Scientist: What surface does the binder cover on the target, the Mrr domain-containing restriction endonuclease type IV protein from an unclassified Acidobacteriota?

Colleague: One helix face and the strands beside it. The helix supplies Y10, V13, H14, T16, A17, R20 and A21, and the strands supply R25, C26, Y27, R28, E39, A40 and A41. So there is a greasy helical patch, a cluster of arginines, and an aromatic residue near R28. The target sequence is: MLTAAVIGTYGEVHATAWLRANGWRCYRNTQLPGATDIEAAAGTRSLLVQVKTAIWPNFPASLSGEEKRSIVARANRNQKEAWLAQLQINREGALVGSITWTKLN

Scientist: And the binder is a nanobody. Its starting sequence is: QVQLVESGGGLVRPGGSLRLSCAASGSISRFDDLGWYRQAPGKQRELVARIVGGIVTIYADSVKGRFTISRDNAKNAVYLQMNSLKPEDTAVYYCNAEENTPDFIDYWGQGTQVTVSS

Predicted starting complex, target first:
């Protein structure tokens, strides 16, 4: 049985892999509580990304109102885009289906 | 502070194979995000293959099923096995490793030429 922490790590890695495959440079924030999961940049665009992951067939959570307000405020303050990535993995940590990307600001 | 040196490039016939190596002067084990890019004449540098978070690999669509990235921390190296080579794979191949920092500090090798020609 995967722990919540391990599930979150797989999700962040899959989202990072998608971003890199699509031309983004990425920083995974593994240190700061409450910080954005991934920061990414390509050209003039900069992203703050929050990741929500579930083990299939469970659905990944949405952001709470407070979580959404927090990331949007940080993104607006720094002239960045705020995004939510939602995805599912199997028991082996492999991506199931595709990542759902939602712009928040 | 980290130097990356590619090797293993050369001339090969279509359908052939090459194995590229990227050796690091500093410890490669501190990088969990590293891989290979290529640049053909007159084109933008493009991603070929990358290990992400130490556990996920990604490949450009044009090389999927033909190329394999791997790493060997004990030998302080990353590899690109290239099979079923096509003339379109002709390019200078670069190794890249990125520090996991907010300012996206990364390191590039000088590149190794791969030429696929009959």
């Amino acid at each position: 049985m995967l722990t919540a922490a391990v599930i979150g790590t797989y999700g962040e890695v899959h989202a990072t892999a998608w971003l890199r495959a699509n031309g983004w440079r990425c920083y995974r924030n593994t240190q700061l509580p409450g910080a954005t999961d991934i920061e990414a940049a390509a050209g003039t665009r900069s992203l703050l990304v929050q990741v929500k992951t579930a083990i299939w067939p469970n659905f990944p959570a949405s952001l709470s109102g407070e979580e959404k307000r927090s990331i949007v405020a940080r993104a607006n303050r720094n002239q960045k885009e705020a995004w939510l990535a939602q995805l599912q993995i199997n028991r082996e940590g492999a991506l199931v289906g595709s990542i759902t990307w939602t712009k928040l600001n | 502070q980290v130097q990356l040196v590619e090797s293993g490039g050369g001339l090969v016939r279509p359908g052939g194979s090459l194995r590229l190596s990227c050796a690091a002067s500093g410890s490669i084990s501190r990088f969990d995000d590293l891989g290979w890019y290529r640049q053909a004449p007159g084109k933008q540098r493009e991603l070929v293959a990358r290990i992400v978070g130490g556990i996920v690999t990604i490949y450009a669509d044009s090389v999927k099923g033909r190329f394999t990235i791997s790493r060997d921390n004990a030998k302080n190296a990353v590899y690109l096995q290239m099979n079923s080579l096509k003339p379109e794979d002709t390019a200078v191949y670069y190794c890249n490793a990125e520090e996991n920092t907010p300012d996206f500090i990364d390191y590039w090798g000088q590149g190794t030429q791969v030429t696929v020609s009959s």

Colleague: Count positions straight along that chain, not by an antibody numbering scheme. In the starting model, CDR2 residues V52, I55, V56 and I58 lie on the helix, CDR1 puts D32 and D33 near R28 and R20, and CDR3 covers the strands. Everything here, structures and binding effects alike, is computed; none of it is an experimental finding.

Scientist: The starting design is the first baseline. Would R to Y at position 50 in CDR2, together with F to I at position 104 in CDR3, tighten or loosen the grip on the target?

Colleague: Tighten it, the model predicts, so both substitutions enter the baseline. R50 sits against the target's R20, like charge facing like. Y50 still packs there and adds an H-bond. F104 spans both strands, while I104 keeps only R25, C26 and Y27. Relieving the charge clash may help, but this variant can't divide the credit.

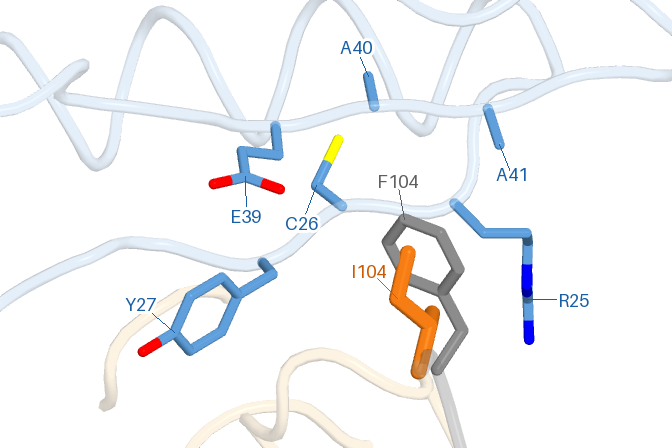
F to I at position 104, old side chain gray and new one orange, with target residues R25, C26, Y27, E39, A40 and A41 in blue. These views use one predicted model apiece and draw its polar contacts as dashes; only those that persist from model to model count as bonds in the text.

Scientist: Suppose someone swapped in I for N at position 100 in CDR3. Would that be an upgrade for binding?

Colleague: No, a large downgrade by prediction, and the baseline stays put. N100's side chain H-bonds to the backbone of the target's R28 and packs against Y27. I100 can't make that bond, and it hardly meets Y27 either. Losing the polar contact is the likely reason.

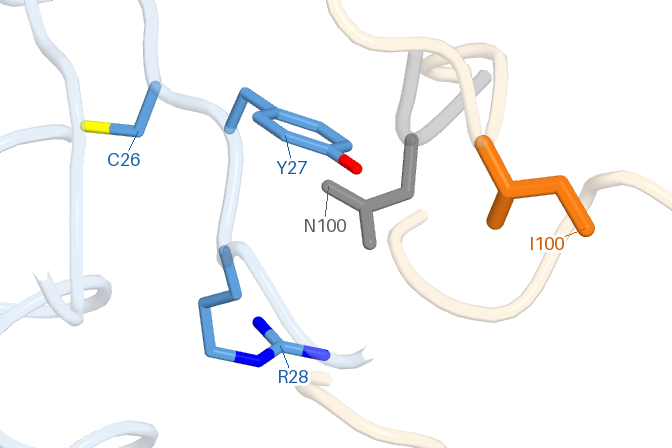
N to I at position 100, with target residues C26, Y27 and R28.

Scientist: Say whether N to F at position 96, at the start of CDR3, hurts or helps the binder's binding to the target.

Colleague: Hurts, and badly, in the predictions; N96 is kept. That asparagine only grazes the target's R20, so little contact is at stake. With F96 the model no longer settles on a reliable placement. Perhaps the bulky ring is hard to accommodate there, but no contacts exist to confirm it.

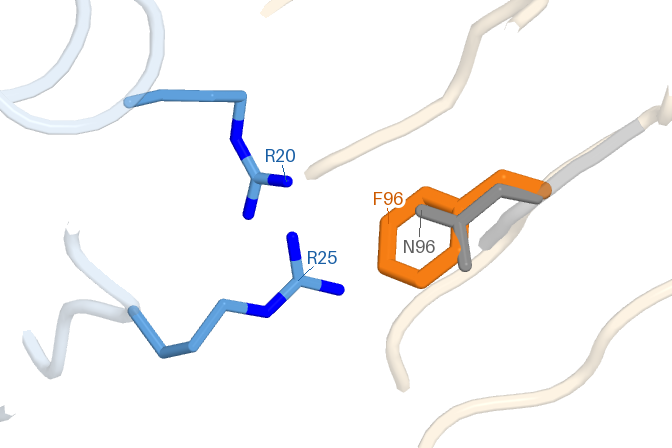
N to F at position 96, the variant laid onto the earlier design's pose, with target residues R20 and R25.

Scientist: Would P to N at position 102 plus I to V at position 104, both in CDR3, tighten or loosen the grip?

Colleague: Loosen it, by a wide margin, the model expects. The baseline keeps P102, which packs on the target's Y27, and I104, which covers R25, C26 and Y27. The variant gives no dependable pose. Both substitutions trim greasy surface, which may be the trouble, but the two effects can't be separated.

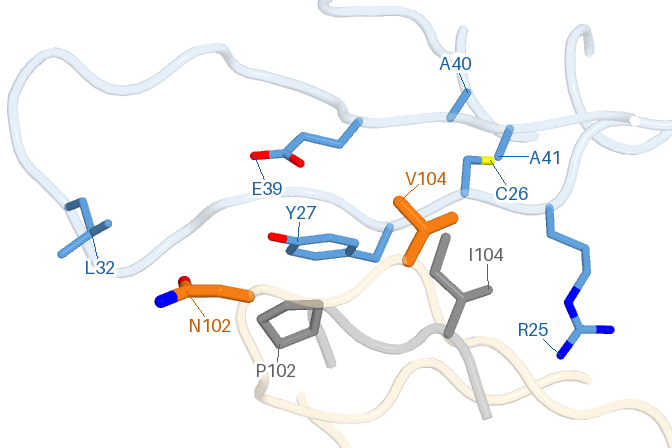
I to V at position 104 and P to N at position 102, with target residues R25, C26, Y27, L32, E39, A40 and A41.

Scientist: Suppose someone swapped in T for V at position 56 and S for I at position 58, both in CDR2. Would that be an upgrade?

Colleague: No, a steep downgrade as modelled, so neither is adopted. V56 packs on V13 and H14 of the target's helix; T56 keeps only V13. I58 packs on A17, and S58 scarcely reaches it. D33 gains a salt bridge with R20, but Y37 loses its H-bond there. Polar side chains probably suit this greasy patch poorly, though the pair shares the blame.

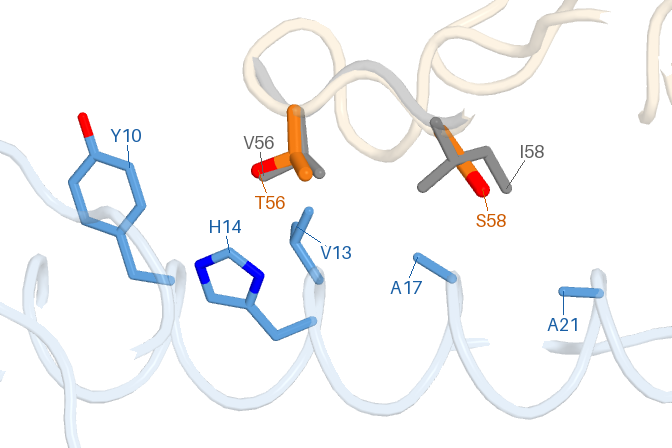
V to T at position 56 and I to S at position 58, with target residues Y10, V13, H14, A17 and A21.

Scientist: Say whether I to L at position 104 hurts or helps binding.

Colleague: Helps, according to the model, and L104 joins the baseline. Both side chains pack on the target's R25, C26 and Y27. The visible difference is that L104's backbone now H-bonds to R25, which may account for the gain.

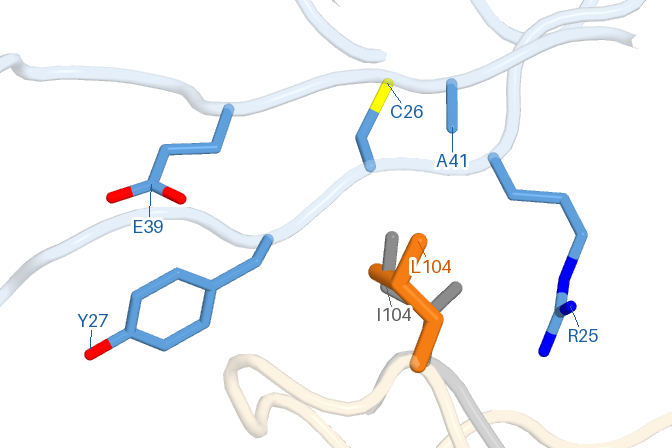
I to L at position 104, with target residues R25, C26, Y27, E39 and A41.

Scientist: Would T to I at position 101 together with L to Y at position 104 tighten or loosen the grip?

Colleague: Neither, likely: the prediction is about level, and the baseline is unchanged. Y104 keeps L104's contacts, reaches A40 and A41 on the target's neighboring strand, and adds a side-chain H-bond to the backbone of A40. I101 touches Y27 as lightly as T101 does. Why the extra contacts bring no gain isn't clear; one substitution could be masking the other.

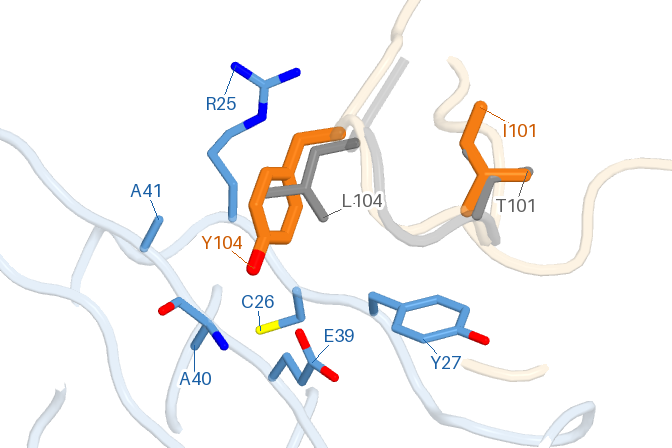
L to Y at position 104 and T to I at position 101, with target residues R25, C26, Y27, E39, A40 and A41.

Scientist: Suppose someone swapped R back in for Y at position 50. Would that be an upgrade?

Colleague: No, a severe downgrade in the predictions, so Y50 stays. Y50 packs on the target's R20 and H-bonds to it. R50 would set positive charge against positive charge, and the model finds no trustworthy pose. Repulsion is the plain inference.

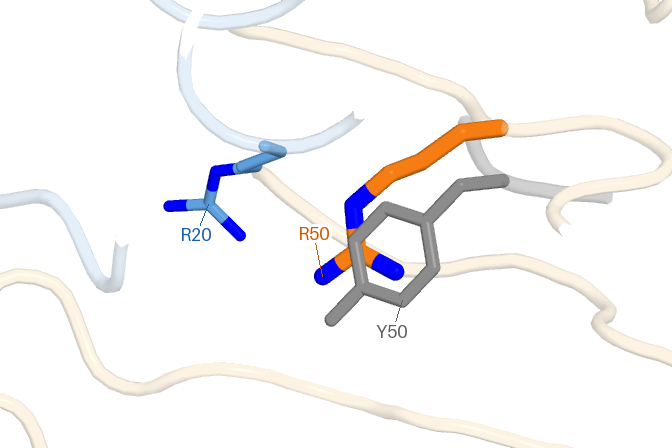
Y to R at position 50, with target residue R20.

Scientist: Say whether V to L at position 52 in CDR2, with L to P at position 104, hurts or helps.

Colleague: Hurts, heavily, by the model's estimate; both are turned down. V52 sits on V13, T16 and A17 of the target's helix, and L104 on the strands. With both changed, no convincing placement emerges. Proline's backbone can't donate an H-bond and its side chain is compact, so P104 is a reasonable suspect, but L52 isn't cleared.

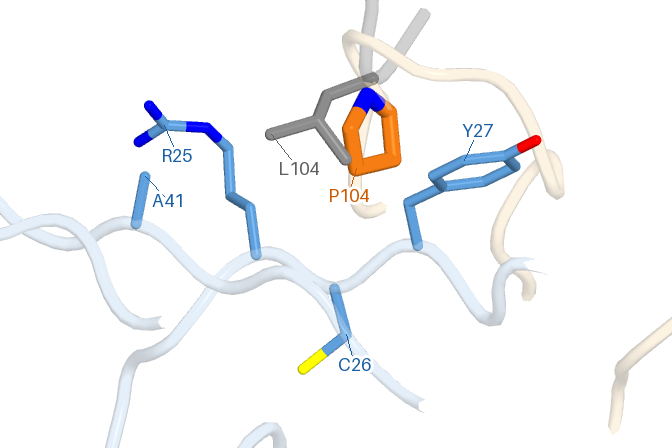
L to P at position 104, with target residues R25, C26, Y27 and A41.

Scientist: Would P to V at position 102 tighten or loosen the grip?

Colleague: Loosen it, the model predicts, though without a collapse. P102 stays in the baseline. Both residues pack on the target's Y27, so the contacts don't explain the loss. Proline's stiffness may help hold the loop, but that is a guess.

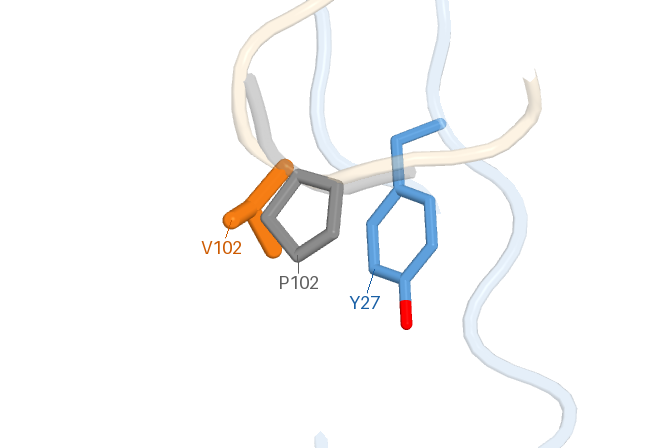
P to V at position 102, with target residue Y27.

Scientist: Suppose someone swapped in R for E at position 98 in CDR3. Would that be an upgrade?

Colleague: No, a drastic downgrade as computed, and E98 remains. E98 forms salt bridges with the target's R20 and R25. R98 reverses the charge beside two arginines, and the pose is no longer reliable. Attraction turned into repulsion is the likely cause.

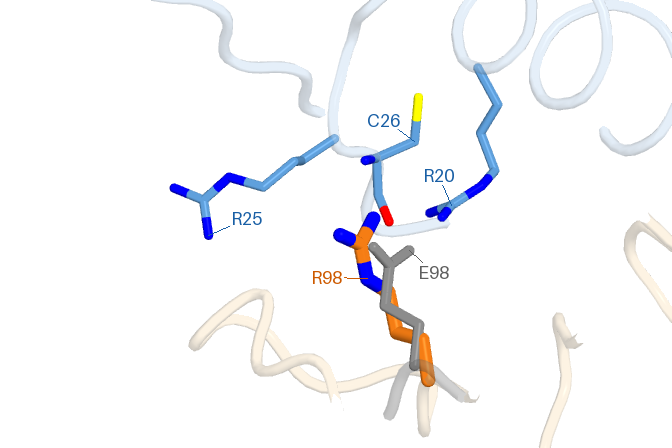
E to R at position 98, with target residues R20, R25 and C26.

Scientist: Say whether I to R at position 55 in CDR2, plus N to T at position 100, hurts or helps.

Colleague: Hurts, very strongly, in the predictions; neither is carried forward. I55 packs on the target's Y10 and V13, while R55 finds no stable partner. T100 loses N100's H-bond to the backbone of R28 and only brushes Y27 and Q31. The whole binder shifts, and Y50 leaves R20 for V13. A charge on the greasy patch and a lost H-bond both look costly, in unknown proportion.

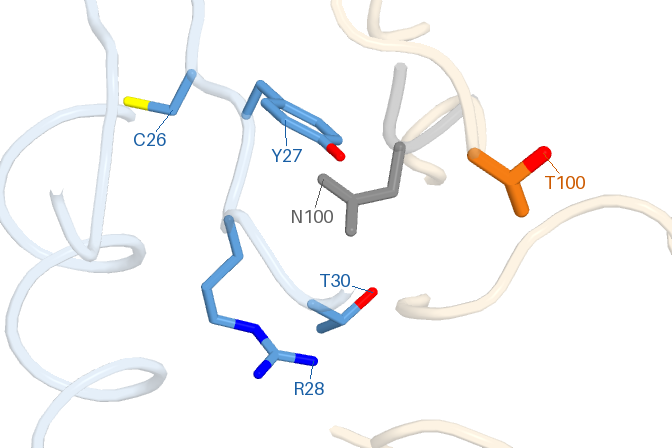
N to T at position 100, with target residues C26, Y27, R28 and T30.

Scientist: Would V to M at position 52 tighten or loosen the grip?

Colleague: Loosen it, greatly, the model suggests, so V52 holds its place. V52 packs on the target's V13, T16 and A17. M52 keeps V13, drops the other two and meets R28 instead. The pose moves, and Y50 and L47 come off R20. The longer side chain may not fit in the valine's space.

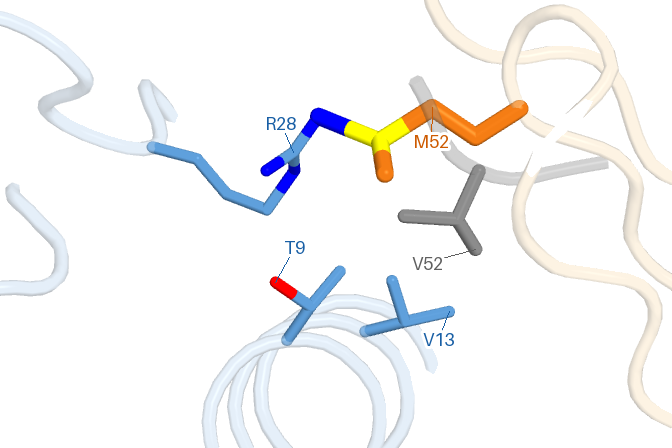
V to M at position 52, the old binder laid onto the new pose, with target residues T9, V13 and R28.

Scientist: Suppose someone swapped in A for T at position 101. Would that be an upgrade?

Colleague: No, a downgrade by prediction, and T101 is retained. Both residues only skim the target's Y27, so the contacts offer no explanation. An effect within the loop itself is possible, but nothing here shows it.

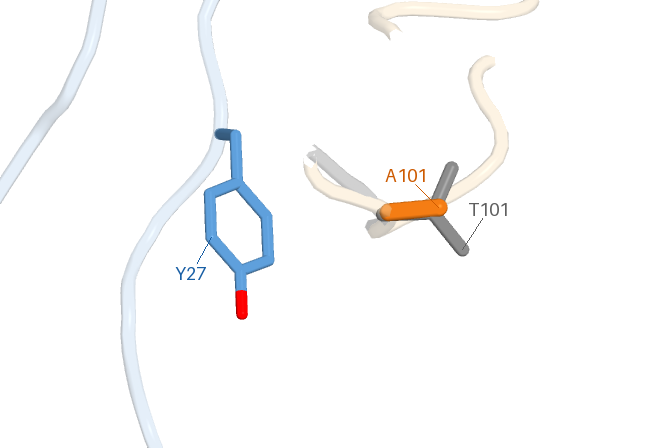
T to A at position 101, with target residue Y27.

Scientist: Say whether L to F at position 104 hurts or helps.

Colleague: Helps, the model predicts, and F104 enters the baseline. L104 packs on the target's R25, C26 and Y27; F104 keeps those and extends to E39, A40 and A41. It does so despite losing L104's backbone H-bond and D106's salt bridge, both to R25. Broader aromatic packing probably outweighs them.

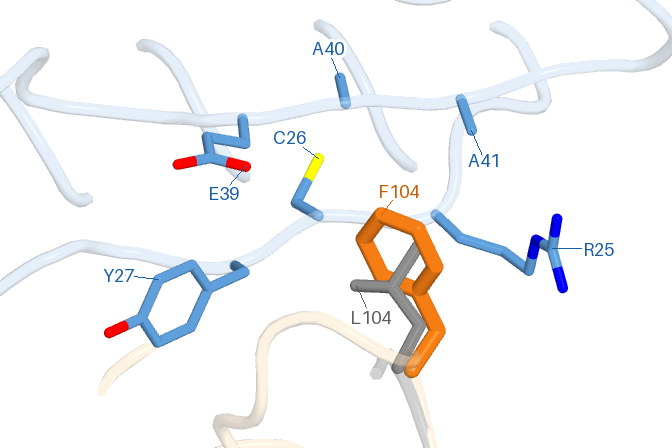
L to F at position 104, with target residues R25, C26, Y27, E39, A40 and A41.

Scientist: Would V to I at position 52 tighten or loosen the grip?

Colleague: Loosen it, in the model's view, so V52 stays. I52 keeps V13, T16 and A17 and even adds the target's R20. But Y37, in the framework, loses its H-bond to R20. The extra bulk may disturb that neighbor.

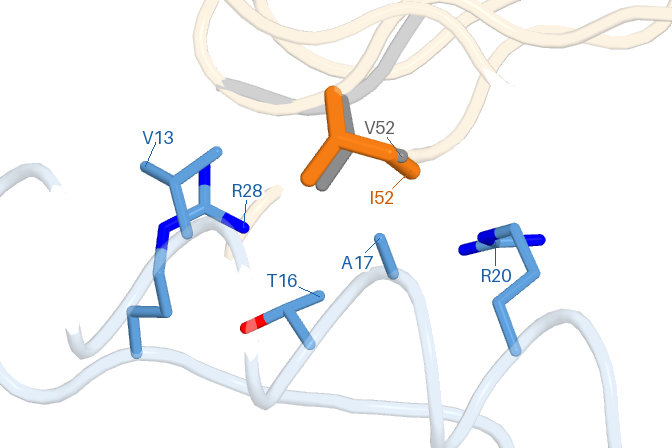
V to I at position 52, with target residues V13, T16, A17, R20 and R28.

Scientist: Suppose someone swapped in I for Y at position 50. Would that be an upgrade?

Colleague: No, a downgrade as modelled, and Y50 is kept. I50 still packs on the target's R20 but can't H-bond to it, and Y37's H-bond goes too. D33 gains a salt bridge with R20 and D32 one with R28, evidently without making up the difference. Tyrosine's polar group seems to matter here.

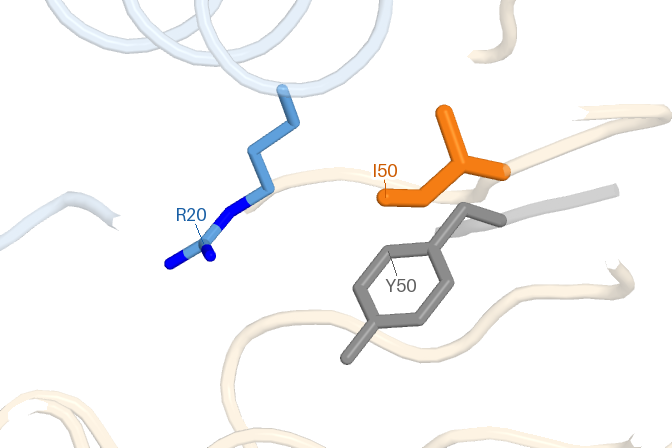
Y to I at position 50, with target residue R20.

Scientist: Say whether N to H at position 100 hurts or helps.

Colleague: Hurts, and severely, by prediction, so the baseline keeps N100. H100 still packs on the target's Y27 but loses the H-bond to the backbone of R28 and the packing on R28. Being polar is apparently not enough; asparagine's size and shape seem to suit the spot.

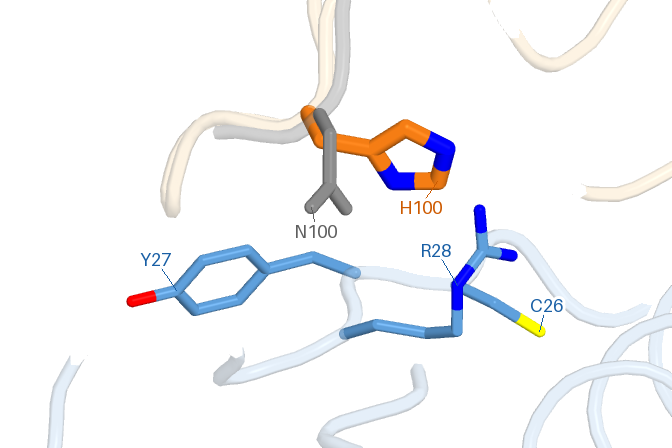
N to H at position 100, with target residues C26, Y27 and R28.

Scientist: Which design is best overall, then?

Colleague: The current baseline, with Y50 and F104, predicted to bind far better than the start. Its sequence is: QVQLVESGGGLVRPGGSLRLSCAASGSISRFDDLGWYRQAPGKQRELVAYIVGGIVTIYADSVKGRFTISRDNAKNAVYLQMNSLKPEDTAVYYCNAEENTPDFIDYWGQGTQVTVSS

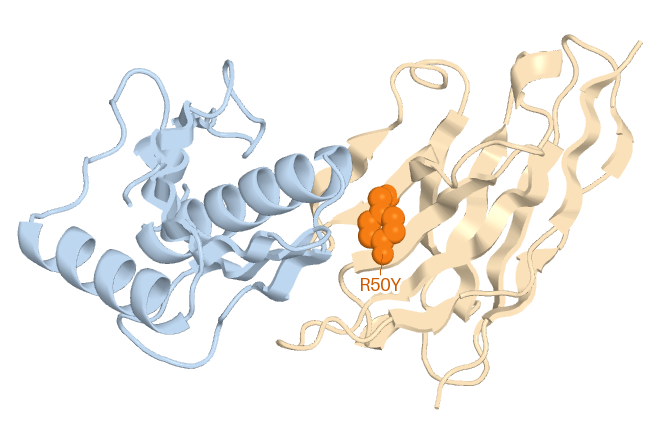
The whole final complex, target pale blue and binder pale orange, with side chains that differ from the start as orange spheres.

Scientist: But F104 is where position 104 began.

Colleague: Yes, so the net change is only R to Y at position 50. That isolates it: the predicted gain over the start belongs to Y50, and the route through I104 and L104 ends where it began.

Scientist: So what does this target want from a binder?

Colleague: The predictions favor matching each patch. Facing R20, they favor tyrosine at position 50, which packs and H-bonds; isoleucine does less, and arginine should be avoided. E98 supplies the negative charge near R20 and R25, so don't reverse it. Against the helix, keep V52, since I and M both lose ground and L fails alongside P104. Keep I55, V56 and I58 greasy too, with some doubt, because they were changed only in pairs.

On the strands, position 104 favors a broad aromatic: F beats L, and L beats I. Y, tried only with I101, merely matches L, while V and P fail in company. N100 should stay, because I, H and T all lose its H-bond to R28's backbone, though T came with R55. Keep P102 and T101 as well: V102 and A101 are predicted to be worse, for reasons the contacts don't reveal. And avoid a bulky ring at position 96, where F costs the model its confident pose.